User: The target is transcription elongation factor GreA from Paenibacillus.

Target sequence: MNNFDMRDRILQQLVRLEESKTDFLDHFPLPAGYEERRSVAILMERYVHRLEKLLFFLTHDSGFRLNFVIIDSTVTIMNTQLNTLESYKICFPDNSEVDAGHISFLSPIGRQLLLAPIYTNVNLTVPDGECEYVVNQITFS

Starting minibinder: SSALEELQALLDRYLKTHAEIERRAGGMSEEQRRQFRKTLRKLLKLRERIANGEISEEEGEESVEDLREEVDEELAQI

A model of the two together, with the target as the first chain:
């Protein structure tokens, strides 16, 4: 993917996030969802800010390779205890398909993977507790 | 389309200007970032309308000229 295609994809996400912010937050309705709603609001602002930095980098630089998890990227993580690989495509909620490994950025796992840098350790909270993973690969298509 | 090409050039110039601001020590202020996001949305919505044929080429050219004037006024304050 060239920088112009990547730039346009990022621009589309920024528009979508701005226009649909309330809809995304409403996945955590008040009053019961207050804590998750607040956490997601903070995550979305961090995400938008980081995307803006990437956008400006792509405007000035060639030869970019994506090195942190964004929406619509596919991330491969390795369980450090089992040495097994898992892959997820992080997506907007309307594109989620859990059985196919396409998970919403609003899901518990999606929220924890979003913005994770490649080759770093992440502790994911899964139903059985916390598991340590390493981000092995990030692809964007 | 001529309108789409003109809008794309305007968008490219707007992004390039703000990439320069972001590279400065301190980057964009919160006020600059809010204005950036507001104007960016206008540019992208207009591009989508022109690309999807929602407005005519003549309407598109007029809208791009109006938005260019708004962008130029904004950038003059930087």
């Amino acid at each position: 993917m060239n920088n112009f295609d990547m730039r346009d994809r990022i621009l589309q996400q920024l528009v979508r996030l701005e226009e649909s912010k309330t809809d995304f937050l409403d996945h955590f309705p008040l009053p019961a969802g207050y804590e998750e709603r607040r956490s997601v609001a903070i995550l979305m602002e961090r995400y938008v800010h980081r995307l803006e930095k990437l956008l400006f980098f792509l405007t000035h630089d060639s030869g970019f390779r994506l090195n942190f998890v964004i929406i619509d990227s596919t991330v491969t993580i390795m369980n450090t205890q089992l040495n097994t690989l898992e892959s997820y495509k992080i997506c907007f909620p309307d594109n989620s398909e859990v059985d196919a490994g396409h998970i919403s950025f609003l899901s518990p796992i999606g929220r924890q993977l979003l913005l994770a840098p490649i080759y770093t350790n992440v502790n994911l909270t899964v139903p059985d507790g916390e598991c340590e993973y390493v981000v092995n690969q990030i692809t964007f298509s | 389309s001529s309108a789409l090409e003109e809008l794309q050039a305007l968008l490219d110039r707007y992004l390039k200007t703000h990439a320069e601001i972001e590279r400065r020590a301190g980057g964009m202020s919160e006020e600059q970032r809010r204005q950036f996001r507001k104007t960016l949305r206008k540019l992208l919505k207009l591009r989508e309308r022109i690309a999807n044929g929602e407005i005519s080429e003549e309407e598109g050219e007029e809208s791009v000229e109006d938005l260019r004037e708004e962008v130029d006024e904004e950038l003059a304050q930087i």

Reply: All structures and binding effects here are computed predictions, not experimental measurements.

User: What does D12E+L40H do to the binder?

Reply: Asp12, in helix 1, forms a salt bridge with target Arg7, and Leu40, in helix 2, rests on target Leu11. The variant ranks far lower, with no reliable placement. Polar histidine may suit that hydrophobic spot poorly, though either change could be responsible.

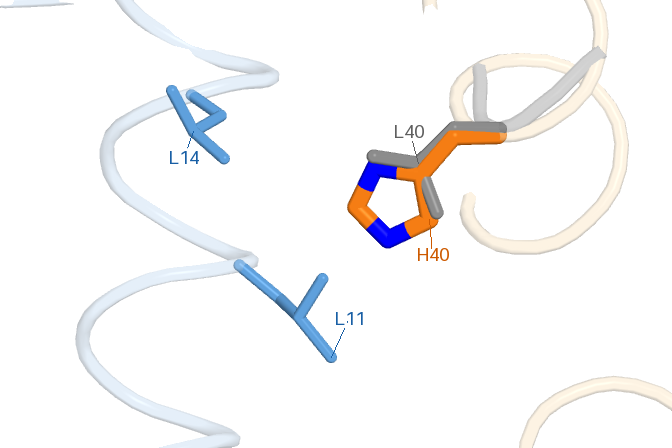
L40H overlaid on the earlier pose near target Leu11 and Leu14, with the old side chain gray, the new orange and target residues blue. These views use one predicted model apiece and draw its polar contacts as dashes; some don't hold up in repeat predictions, and the text doesn't count them.

User: And R23A?

Reply: Arg23 lies against target His60. Predicted binding suffers greatly. Ala23 touches target Phe56 instead, and is probably too short to cover His60.

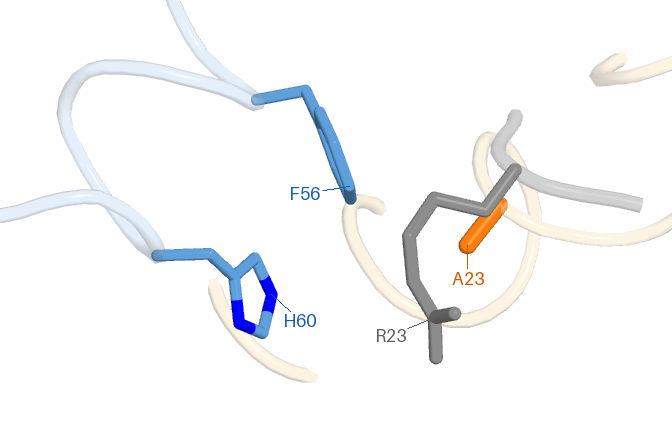
R23A with target Phe56 and His60.

User: What about R33P+R41K?

Reply: Arg33 hydrogen-bonds to target His49 and pairs with Glu52, while Arg41 pairs with target Glu18. This is a much poorer predicted binder. Lys41 keeps its salt bridge, but Pro33 has no lasting contact and may distort helix 2, making it the likelier culprit.

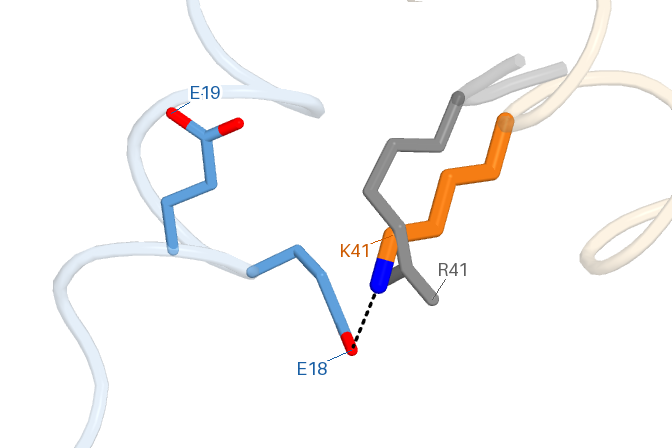
R41K with target Glu18 and Glu19.

User: How does A19F+M28Y fare?

Reply: Ala19 nestles against target Phe56, Thr59 and His60, and the loop's Met28 also meets Phe56. The modelled interaction gets weaker. Phe19 trades Thr59 for Leu55, while Tyr28 and the binder's His18 and Glu22 lose Phe56. The added bulk may disturb packing there.

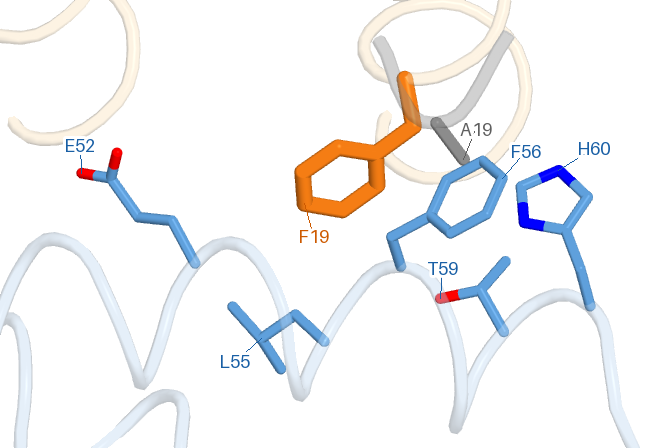
A19F with target Leu55, Phe56, Thr59 and His60.

User: What happens with L15Q+L40F?

Reply: Leu15 contacts target Arg7 and Leu55; Leu40 contacts target Leu11. The variant ranks far worse and has no convincing pose. Added polarity at 15 or bulk at 40 could spoil the hydrophobic fit.

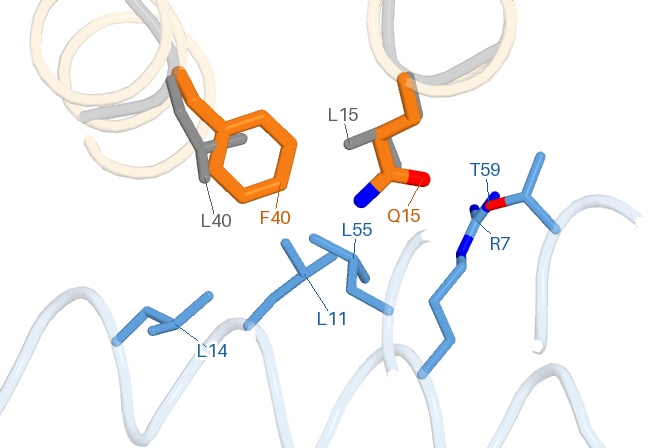
L15Q+L40F overlaid on the earlier pose near target Arg7, Leu11 and Leu55.

User: And L15Y?

Reply: This replaces only the leucine against target Arg7 and Leu55. It is predicted to impair binding severely, leaving the docking uncertain. The site probably cannot accommodate a large ring with a hydroxyl.

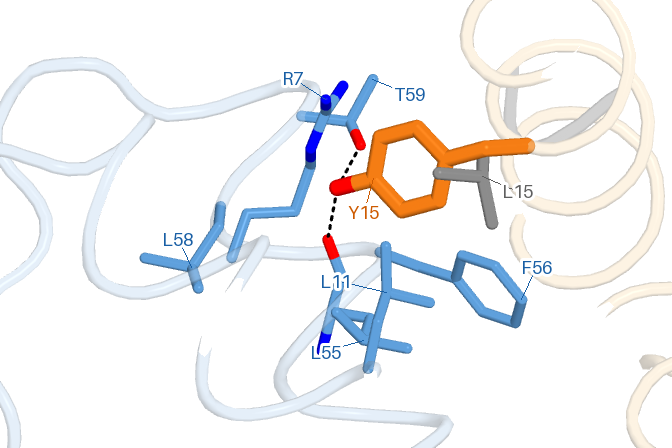
L15Y with target Arg7, Leu11 and Leu55.

User: What does R33A+R41E do?

Reply: Arg33 engages target His49 and Glu52, and Arg41 engages target Glu18. The modelled interaction becomes far weaker, without a dependable pose. Neither new residue can form those salt bridges, and Glu41 may be repelled by the target's glutamates.

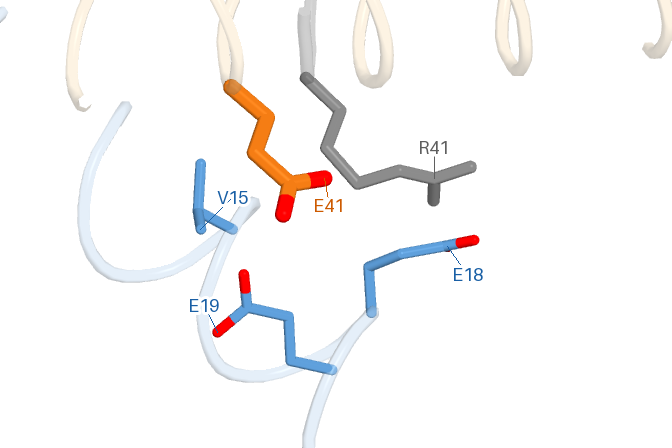
R41E with target Val15, Glu18 and Glu19.

User: How about A19I?

Reply: Ala19 sits against target Phe56, Thr59 and His60. The variant ranks much lower. Ile19 keeps those partners, but the binder's His18 and Glu22 lose Phe56, as they do with A19F+M28Y. A larger residue here seems to push its neighbours away.

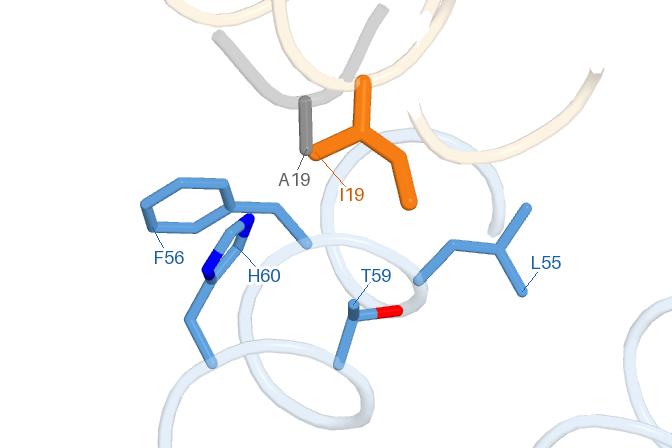
A19I with target Phe56, Thr59 and His60.

User: And L15V+L40F?

Reply: These are the leucines facing target Arg7 and Leu55, and target Leu11, respectively. The result is a far poorer predicted binder with no trustworthy placement. Both replacements are hydrophobic, so shape probably matters too.

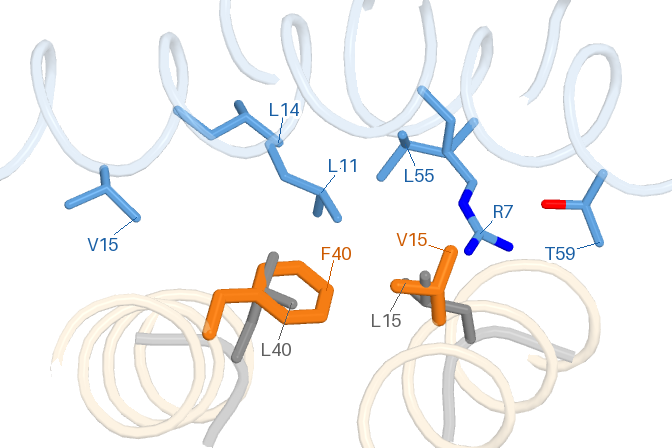
L15V+L40F with target Arg7, Leu11 and Leu55.

User: What about H18A+E22D?

Reply: His18 and Glu22 both lean on target Phe56. The pair is predicted to improve binding and becomes the incumbent. Both smaller residues still touch Phe56, and Asp22 adds a salt bridge to target Lys53. That bridge or a closer fit may explain the gain, but the changes are not separated.

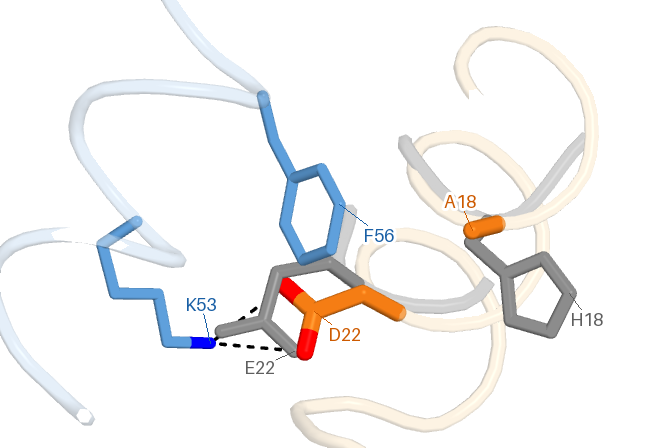
H18A+E22D with target Lys53 and Phe56.

User: How does L15P+L40F do on that incumbent?

Reply: Leu15 now touches target Arg7, Leu11 and Leu55, and Leu40 touches target Leu11 and Leu14. The variant ranks far worse, with its position unresolved. Proline likely disrupts helix 1. L40F never appears alone, so its own cost is unknown.

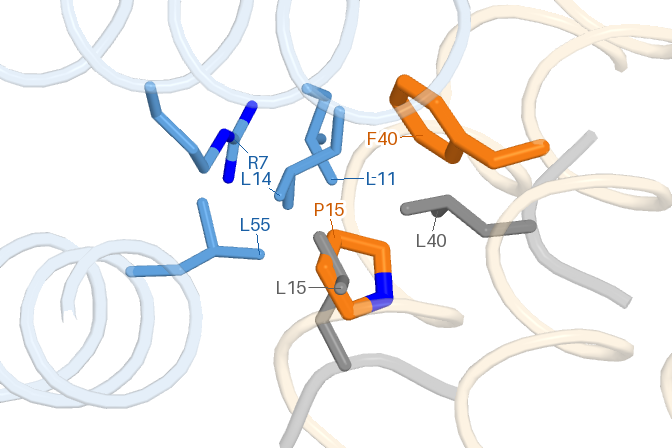
L15P+L40F with target Arg7, Leu11, Leu14 and Leu55.

User: And L11F+L15R?

Reply: The binder's Leu11 only grazes the target's Leu11, while Leu15 sits among target Arg7, Leu11 and Leu55. Predicted binding is much weaker, and no credible pose emerges. Arg15 would bring positive charge to a hydrophobic patch beside Arg7, although Phe11 may also contribute.

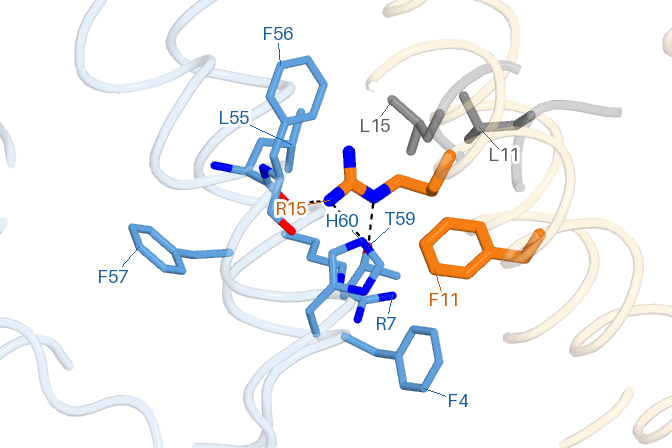
L11F+L15R with target Phe4, Arg7, Leu55 and Phe56.

User: What does Q8E do?

Reply: Gln8 just brushes target Phe4 and Arg7. The ranking is essentially unchanged, so the incumbent stays. Glu8 forms a salt bridge with Arg7, but the binder's Arg47 also comes near that positive residue, perhaps offsetting it.

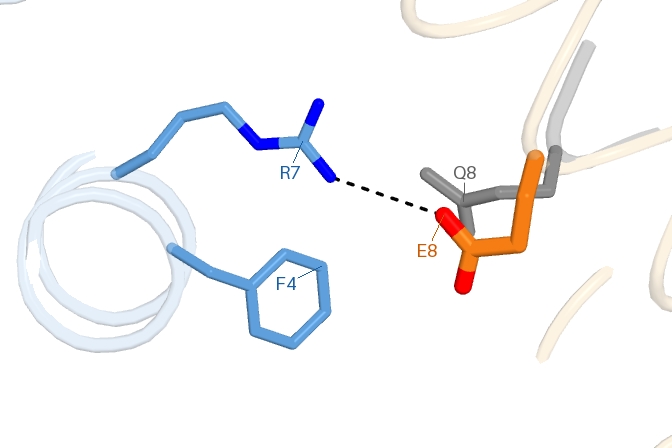
Q8E with target Phe4 and Arg7.

User: What happens with R41Y?

Reply: In the incumbent, Arg41 forms a salt bridge with target Glu19. The modelled interaction gets stronger, and R41Y is carried forward. Tyr41 lies against target Glu18 and Glu19 and hydrogen-bonds to Glu19. Its ring probably covers their carbon stems while the hydroxyl retains a polar link.

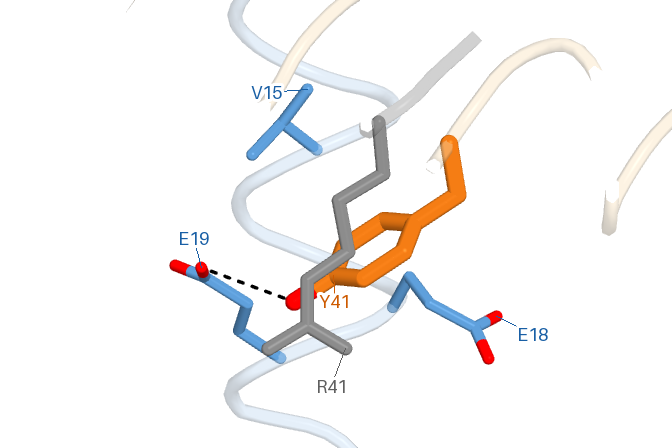
R41Y with target Val15, Glu18 and Glu19.

User: How about F36Y+R37P?

Reply: Phe36 rests on target Glu52 and Phe56; Arg37 touches target Val48 and pairs with Glu45 and Glu52. This variant ranks far lower and lacks a settled pose. Proline may kink helix 2, and the added hydroxyl may also fit badly.

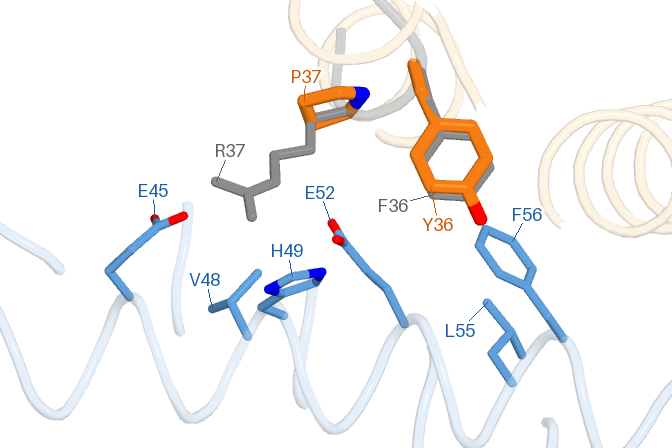
F36Y+R37P overlaid on the earlier pose near target Glu45, Val48, Glu52 and Phe56.

User: And Q8E+K45R?

Reply: Gln8 skims target Arg7, and Lys45 forms a salt bridge with target Glu19. Predicted binding holds about level, and neither change is kept. Glu8 pairs with Arg7 while Arg45 hardly reaches Glu19, so gain and loss may cancel.

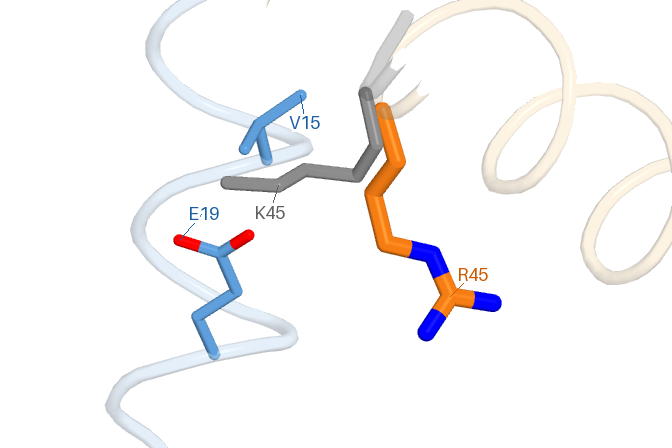
K45R with target Val15 and Glu19.

User: What about Q8E+R37Q?

Reply: Gln8 has only slight contact with target Arg7, while Arg37 meets target Glu45, Val48 and Glu52. This is a better predicted binder and the new incumbent. Glu8 makes no persistent contact, Gln37 hydrogen-bonds to Glu52, and the binder's Arg33 regains a salt bridge to Glu52 that it lost with R41Y. Since Q8E alone was neutral earlier, R37Q probably helps, perhaps by easing competition between the arginines.

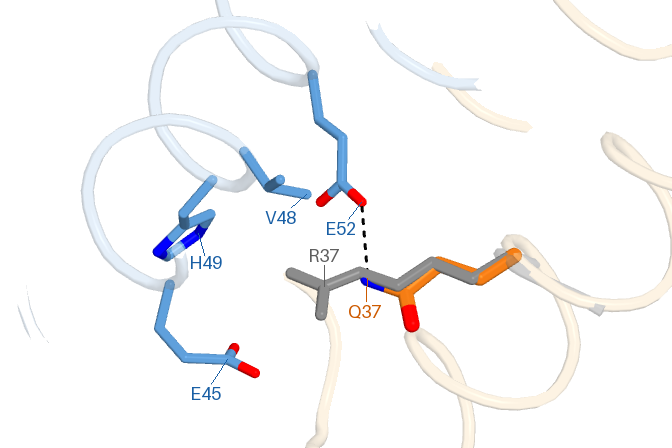
R37Q with target Glu45, Val48, His49 and Glu52.

User: What does L44A do?

Reply: Leu44 covers target Leu11 and Val15. The variant ranks about the same, leaving the incumbent in place. Ala44 still touches Leu11, and the binder's Tyr41 picks up Val15, which may compensate.

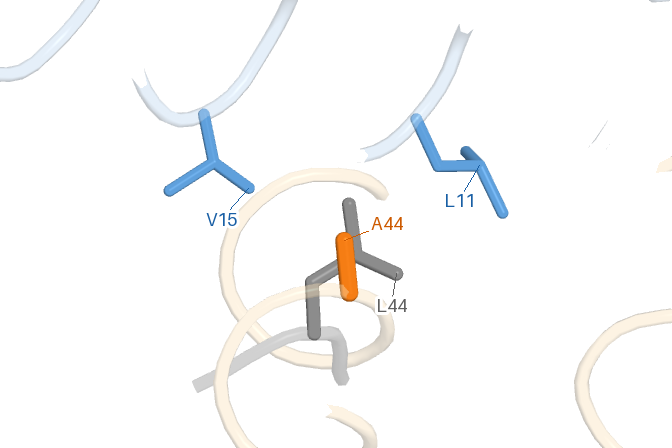
L44A with target Leu11 and Val15.

User: Which design is best overall?

Reply: The one carrying Q8E+H18A+E22D+R37Q+R41Y. It ranks far higher than the start, and its interface is predicted with confidence.

Final sequence: SSALEELEALLDRYLKTAAEIDRRAGGMSEEQRRQFQKTLYKLLKLRERIANGEISEEEGEESVEDLREEVDEELAQI

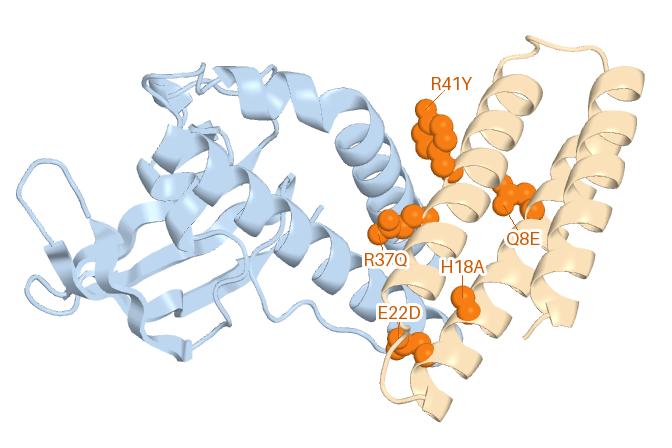
The final complex, with the target pale blue, the binder pale orange and side chains that differ from the start as orange spheres.

User: What does this target want from a binder?

Reply: The predictions favor close hydrophobic packing on its helices. Binder Leu15 meets target Leu55, and Leu40 meets target Leu11, although the case for Leu40 rests on paired changes. Target Phe56 is surrounded by small residues at binder positions 18, 19 and 22, together with Met28 and Phe36. Position 44 tolerates leucine or alanine.

Around that core, they favor matched polar partners. Binder Asp12 pairs with target Arg7, Asp22 with Lys53, and Arg47 with Asp8. Binder Arg33 and Gln37 share target Glu52, while Tyr41 and Lys45 share target Glu19. An extra salt bridge is not automatically a gain, and a neutral hydrogen-bonding residue can outrank arginine.

The predictions argue against replacing Leu15, enlarging Ala19 or trimming Arg23 to alanine. Less certainly, since these come with other changes, they disfavor proline within the helices and an acidic residue at 41 facing the target's glutamates.